# Side-chain replacements in a minibinder against precorrin-6B methylase 2

The target, precorrin-6B methylase 2 from Gammaproteobacteria: MKTVAMLYLCRLRTWLAGLLLALATPAQAEAPLPVAVEVGEDRLSLIRQDTIRYAGLFRVYSLGVYAPAPQPLPQLLAADASTCIEARYHRDLEREILIEAAHHILERQHPTPRLQAFSDGLARLHAAYVDIRAGDRYRLCRLRDSGLTLDHNGRQVLFQPDPELARLYLGIWLGPGGILDDNG

The starting 68-residue minibinder: VTSTLTRAQLATALRILAKSPGDDELGPDSNVFPGPGDDDPDEESITVEIPDADEAYDALLAAYEELS

Structure prediction before any mutation:
């Protein structure tokens, strides 16, 4: 009786701690990136997946690249086809860190006058970011010749009718000097 | 895990870990989340040894204070 009650109390503490960890774990758990996404009537397949780390240390997010068919990444921005990226975050981040990272890459990729031409569009896009919680997903889609969409956890929160902004912004990952460029 | 970091990279790492400490597996460089100081050749840097994620914040803080 005492030994059985002791085991139940230990298991209850472990179960309650495991329950709390399980609740935190689904919030922090790595859900797989979708194998395909739908954009209008188009289906885009997952053609590449990468883990993005800060300074070669801790994970920030898993990144998926979506296209109609497998092809080299440098060709995606030039193609007359829709392209998406999806980031699934592994940790909490302030939105300011996301915005700073985006500006850092864009300033490295483009002359200041070019970025100034997009300043209003970039400001609107970055204003749609919220603080990240672990498990959150952002999806950016370049819609062929329509523009850029931003989805947060499966809900579209922004559409920018600017195809050049869409190409510029996806260049953060896919363009020269971008996150997925092997030169960098 | 070891990494060679500038003062700006250390500051950004500490900001990230302060919000979400000690929950990730450490790993070698692959695709890198960008930030200030990651391509500044003139900025002083320090090599940091981080045994595991539980010690990451303290190791980075000590390195940051050493460069300050």
């Amino acid at each position: 009786m005492k030994t059985v009650a002791m085991l139940y109390l230990c298991r209850l503490r472990t179960w309650l701690a495991g329950l709390l960890l399980a609740l935190a774990t689904p919030a922090q758990a790595e859900a797989p990136l979708p194998v395909a996404v739908e954009v209008g009537e188009d289906r885009l397949s997952l053609i590449r997946q990468d883990t993005i780390r800060y300074a070669g240390l801790f994970r920030v997010y898993s990144l998926g690249v979506y296209a109609p068919a497998p092809q080299p990444l440098p060709q995606l921005l030039a193609a007359d086809a829709s392209t998406c990226i999806e980031a699934r975050y592994h940790r909490d981040l302030e939105r300011e860190i996301l915005i700073e990272a985006a500006h850092h890459i864009l300033e490295r990729q483009h002359p200041t006058p070019r970025l100034q031409a997009f300043s209003d569009g970039l400001a609107r896009l970055h204003a749609a970011y919220v603080d990240i919680r672990a498990g959150d997903r952002y999806r950016l889609c370049r819609l062929r010749d329509s523009g850029l969409t931003l989805d947060h956890n499966g809900r579209q929160v922004l559409f920018q009718p600017d195809p050049e902004l869409a190409r510029l912004y996806l260049g953060i990952w896919l363009g020269p000097g971008g996150i997925l460029d092997d030169n960098g | 895990v070891t990494s060679t970091l500038t003062r700006a990279q250390l500051a950004t790492a500490l900001r990230i870990l302060a919000k979400s400490p000690g929950d990730d597996e450490l790993g070698p460089d692959s695709n890198v989340f960008p930030g200030p100081g990651d391509d500044d050749p003139d900025e002083e840097s320090i090599t940091v040894e981080i045994p595991d994620a539980d010690e990451a914040y303290d190791a980075l803080l000590a390195a940051y204070e050493e460069l300050s």

The target site combined a hydrophobic surface (Ile52, Tyr54, Leu57, Phe58, Ile97) with charged neighbors such as Arg59, Arg91 and Glu100. The binder approached it mainly through its first helix and a long loop. All structures and outcomes were computed from models of the interface, not measured. Each variant was compared with the baseline, the best design up to that point.

## 1. L17I, V32R and D38V

The complex bearing L17I, V32R and D38V was predicted to be looser than the baseline. In the binder loop, Val38 lost the aspartate's hydrogen bond to target His104 and salt bridge to Arg108, while Arg32 packed against target Ala55. Binder Ile17 still met target Phe58. The lost polar contacts may have contributed.

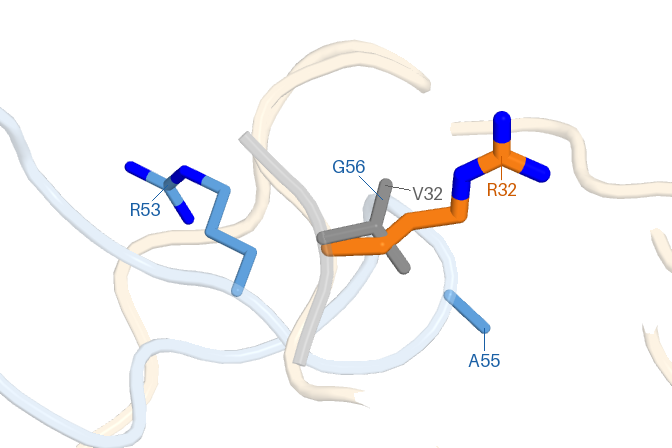
V32R near target Arg53, Ala55 and Gly56, with the old side chain gray, the new one orange and target residues blue. Here and below, any dashes link polar atoms that lie close in one sampled model; the text goes by what most predictions agree on, which may be fewer bonds.

## 2. S3V, Q9R and G27D

Put simply, S3V, Q9R and G27D left predicted binding about as before. Binder Val3 gave up serine's hydrogen bond to target Ala55, while Arg9 added packing against target Tyr54. Binder Asp27 leaned on target Arg53 and moved its backbone hydrogen bond from Leu57 to Gly56. Gains and losses may have cancelled.

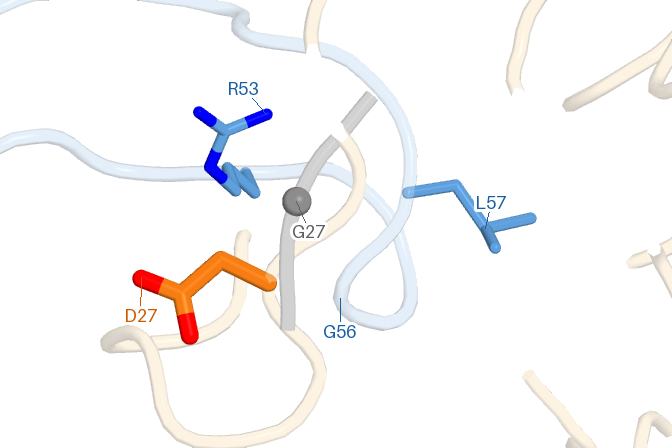
G27D near target Arg53, Gly56 and Leu57.

## 3. S3V and P28D

Together, S3V and P28D strengthened predicted binding, and both were carried forward. In the binder's first strand, Val3 again lost the hydrogen bond but stayed against target Leu57, a suitably nonpolar partner. Binder Asp28, like the proline before it, only grazed the target. These contacts did not explain the gain.

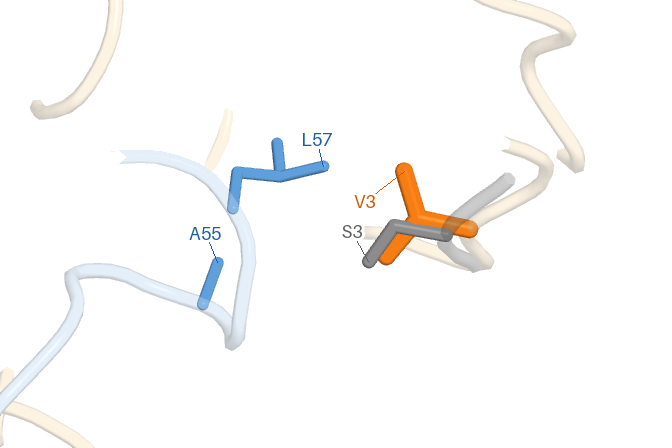
S3V beside target Ala55 and Leu57.

## 4. L26G, D29P and V32T

The computed effect of L26G, D29P and V32T was unfavorable. Binder positions 26 and 29 remained peripheral, but Thr32 lost valine's packing on target Ala55, and binder Gly27 lost its backbone hydrogen bond to target Leu57. Adding a flexible glycine and a rigid proline may have reshaped the loop.

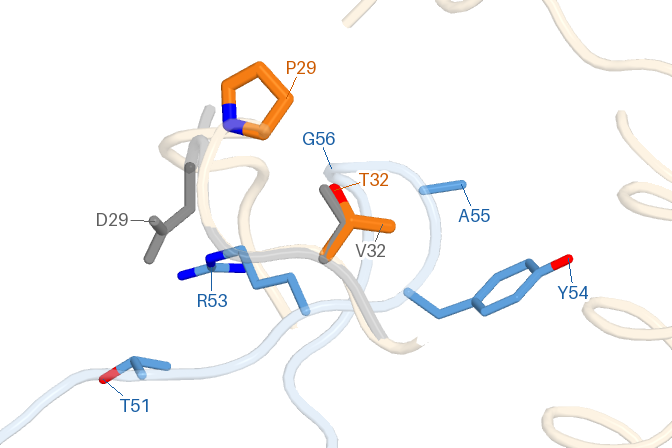
V32T and D29P near target Thr51, Arg53, Tyr54, Ala55 and Gly56.

## 5. T6N, N31Y and A56M

Benchmarked against the baseline, the T6N, N31Y and A56M variant ranked higher for predicted binding and succeeded it. Binder Asn31 had hydrogen-bonded to target Asp50 and Arg53. The longer Tyr31 kept the Arg53 backbone bond, added one to Thr51, packed against Ile179 and Leu180, and hydrogen-bonded to Arg48 and Asp182. A ring with a polar tip plausibly suited this mixed surface.

In the binder's second helix, Met56 reached target Phe58, which alanine had not, while binder Asn6 made no lasting contact. The gain came even though binder Asp38 lost its target contacts.

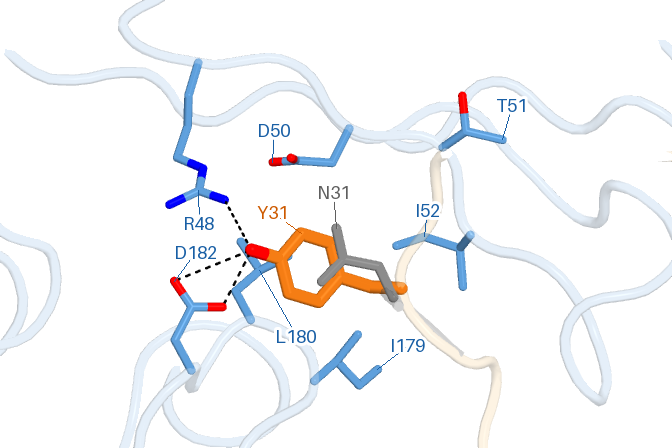
N31Y among target Arg48, Asp50, Thr51, Ile52, Ile179, Leu180 and Asp182.

## 6. S20N, D23F and L26R

The combination of S20N, D23F and L26R amounted to a downgrade in predicted binding. Binder Asn20 lost serine's hydrogen bond and packing with target Asp92. Binder Phe23 lost the aspartate's salt bridge to target Arg59 and backbone bond to Arg91, while Arg26 remained marginal. This charged edge seemed to prefer the original small polar residues.

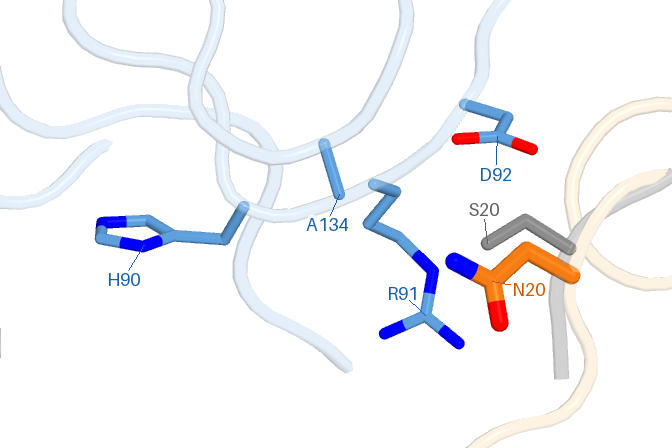
S20N near target His90, Arg91, Asp92 and Ala134.

## 7. A13V, R15K and G27A

With A13V, R15K and G27A, the modelled complex was far looser. In the binder's first helix, Arg15 had bridged target Glu94 and Glu100 while lying against Ile97. Lys15 kept only Glu94, perhaps because its amine spans less than arginine's broad guanidinium. Binder Val13 still met target Tyr54 and Phe58, and Ala27 packed on target Arg53, although crowding by either could not be excluded.

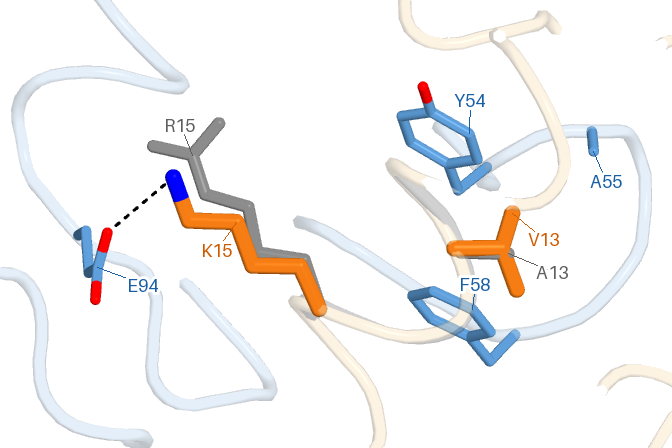
A13V and R15K near target Tyr54, Ala55, Phe58 and Glu94, with the old binder overlaid on the new pose.

## 8. L5V, K19R and L26Y

In the prediction, L5V, K19R and L26Y made the binder hold the target less tightly. The shorter binder Val5 lost leucine's packing on target Ala55, and Tyr26 stayed peripheral. Binder Arg19 kept its contact with target Glu94 and gained a salt bridge to Asp131. That apparently did not offset the losses, which included binder Ile16 leaving target Tyr54.

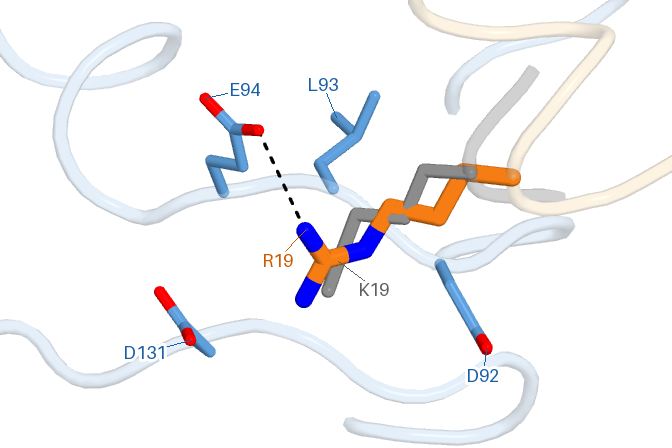
K19R near target Asp92, Leu93, Glu94 and Asp131.

## 9. L17M and L60F

The replacements L17M and L60F left predicted binding essentially unchanged. Binder Met17 packed on target Phe58 and binder Phe60 on target Leu57, as the leucines had. Both sites appeared to accept these alternative nonpolar groups without benefit.

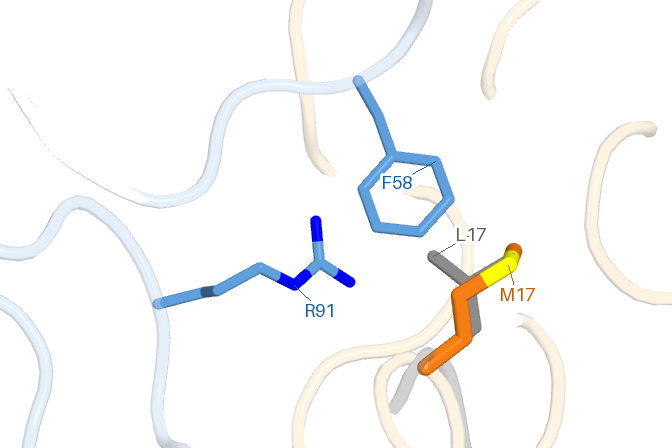
L17M beside target Phe58 and Arg91.

## 10. R15A and P21A

The computed effect of R15A and P21A was strongly unfavorable. The binder could not be placed reliably, so its new contacts were unknown. Binder Pro21 had merely brushed target Arg91, whereas alanine at position 15 could not reproduce arginine's salt bridges. Together with variant 7, this suggested that Arg15 was an anchor.

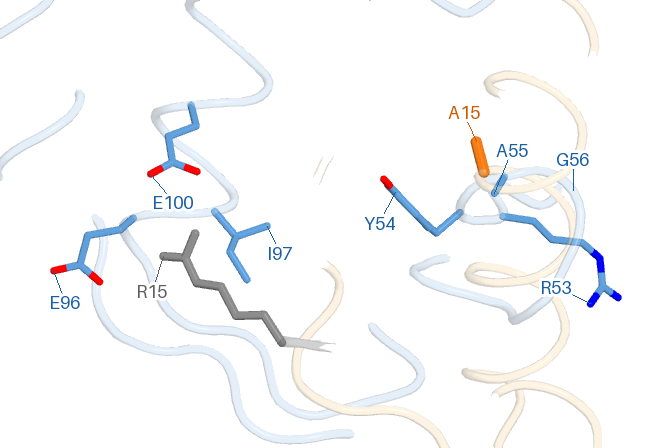
R15A near target Glu96, Ile97, Glu100 and the Arg53–Gly56 segment, with the variant overlaid on the earlier design's pose.

## 11. L17F, E25D and F33H

Against the baseline, the L17F, E25D and F33H variant ranked far lower for predicted binding. Binder Phe33 had filled a hydrophobic pocket in the target. The smaller, more polar His33 kept Ile52 and Ala101 and touched Ile179, but lost Tyr54, Val60, Tyr61 and Ile97. Poorer filling probably outweighed the salt bridges that binder Asp25 gained with target Arg53 and Arg59. Binder Phe17 remained on target Phe58.

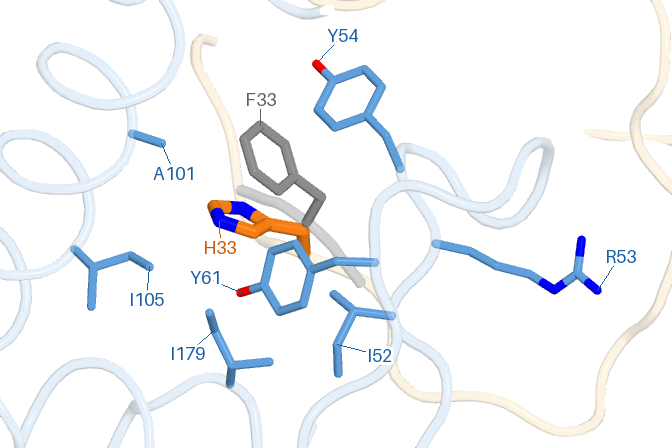
F33H among target Ile52, Arg53, Tyr54, Tyr61, Ala101, Ile105 and Ile179.

## 12. L5M, I16R and L17N

The set L5M, I16R and L17N was a severe downgrade in predicted binding and yielded no trustworthy arrangement of the complex. Binder Ile16 had rested on target Tyr54, Phe58, Leu93 and Ile97, with binder Leu17 also on Phe58. Charged and polar groups were probably costly to bury there. The effect of binder Met5, replacing a contact with target Ala55, could not be separated.

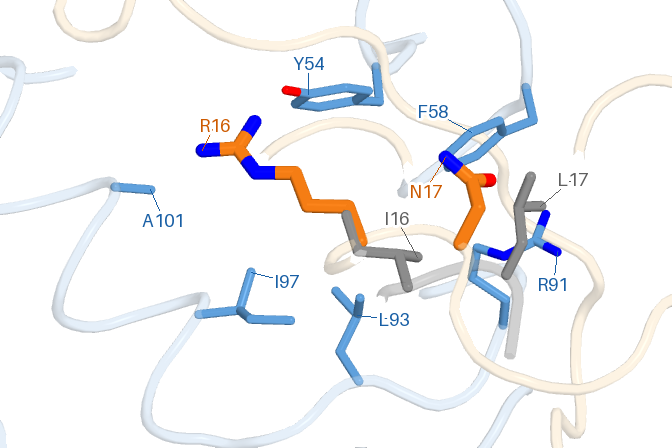
I16R and L17N near target Tyr54, Phe58, Arg91, Leu93, Ile97 and Ala101, with the variant overlaid on the earlier design's pose.

## 13. L26D and D29A

The complex carrying L26D and D29A was expected to be looser than the baseline. Both binder loop positions had little contact with the target before or after, so the cause was unclear. Every variant replacing Leu26 fared worse, which hinted at a role in loop shape, although it was never changed alone.

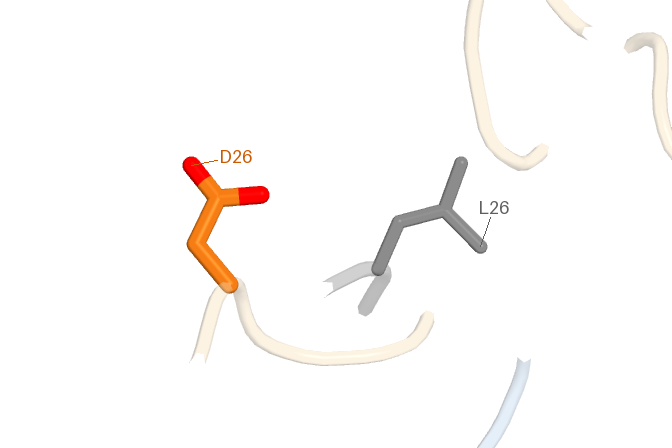
L26D, with the old binder overlaid on the new pose and no target residue close enough to draw.

## 14. E25P, V32P and E65R

In short, E25P, V32P and E65R made the binder grip more tightly in the prediction, and the variant became the baseline. Binder Pro25 kept the backbone hydrogen bond to target Arg53, Pro32 remained marginal, and Arg65, in the second helix, stayed clear of the target. Binder Asp24 gained packing on target Phe58. The prolines may have steadied the bound loop, since the contacts offered little explanation.

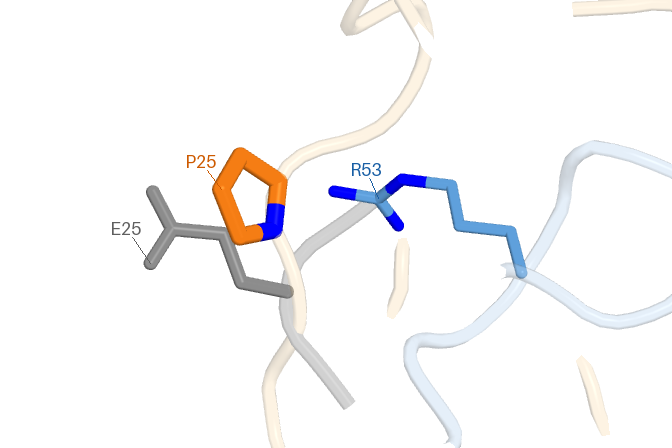
E25P beside target Arg53.

## 15. P25E, Y31N and P32T

Introducing P25E, Y31N and P32T weakened predicted binding. Binder Glu25 preserved the backbone bond to target Arg53, and Thr32 made only glancing contacts. Binder Asn31 regained its hydrogen bond to target Asp50 but lost tyrosine's reach to Arg48, Thr51, Ile179, Leu180 and Asp182. This agreed with variant 5, although removing the prolines may also have mattered.

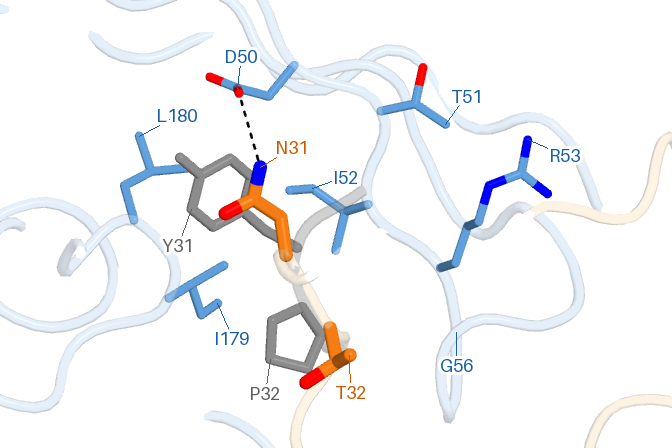
Y31N and P32T near target Asp50, Thr51, Ile52, Arg53, Gly56, Ile179 and Leu180.

## The final design and the target's preferences

Variant 14 was the best overall, with a confidently modelled interface and far better predicted binding than the start. It carried S3V, T6N, E25P, P28D, N31Y, V32P, A56M and E65R.

Its sequence: VTVTLNRAQLATALRILAKSPGDDPLGDDSYPFPGPGDDDPDEESITVEIPDADEMYDALLAAYRELS

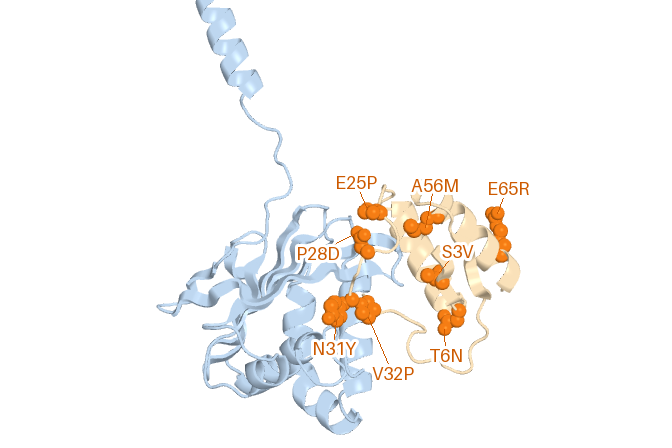
The final complex, with the target pale blue, the binder pale orange and side chains differing from the start as orange spheres.

The predictions favored a nonpolar center, with binder Phe33 in the pocket around target Ile52, Tyr61 and Ile97, binder Ile16 and Leu17 against target Phe58, and binder Val3 and Met56 on target Leu57. Around it, they favored binder Arg15 spanning target Glu94 and Glu100, Tyr31 reaching target Arg48 and Asp182, and small polar residues such as Ser20 and Asp24 facing target Arg91. Loop prolines at binder positions 25 and 32 also accompanied a gain.

They argued against polar replacements at binder positions 16, 17 and 33, shortening Arg15 or Tyr31, and disturbing Leu26. New salt bridges did not appear to compensate for lost packing. Because replacements always came in groups, these preferences remained inferences.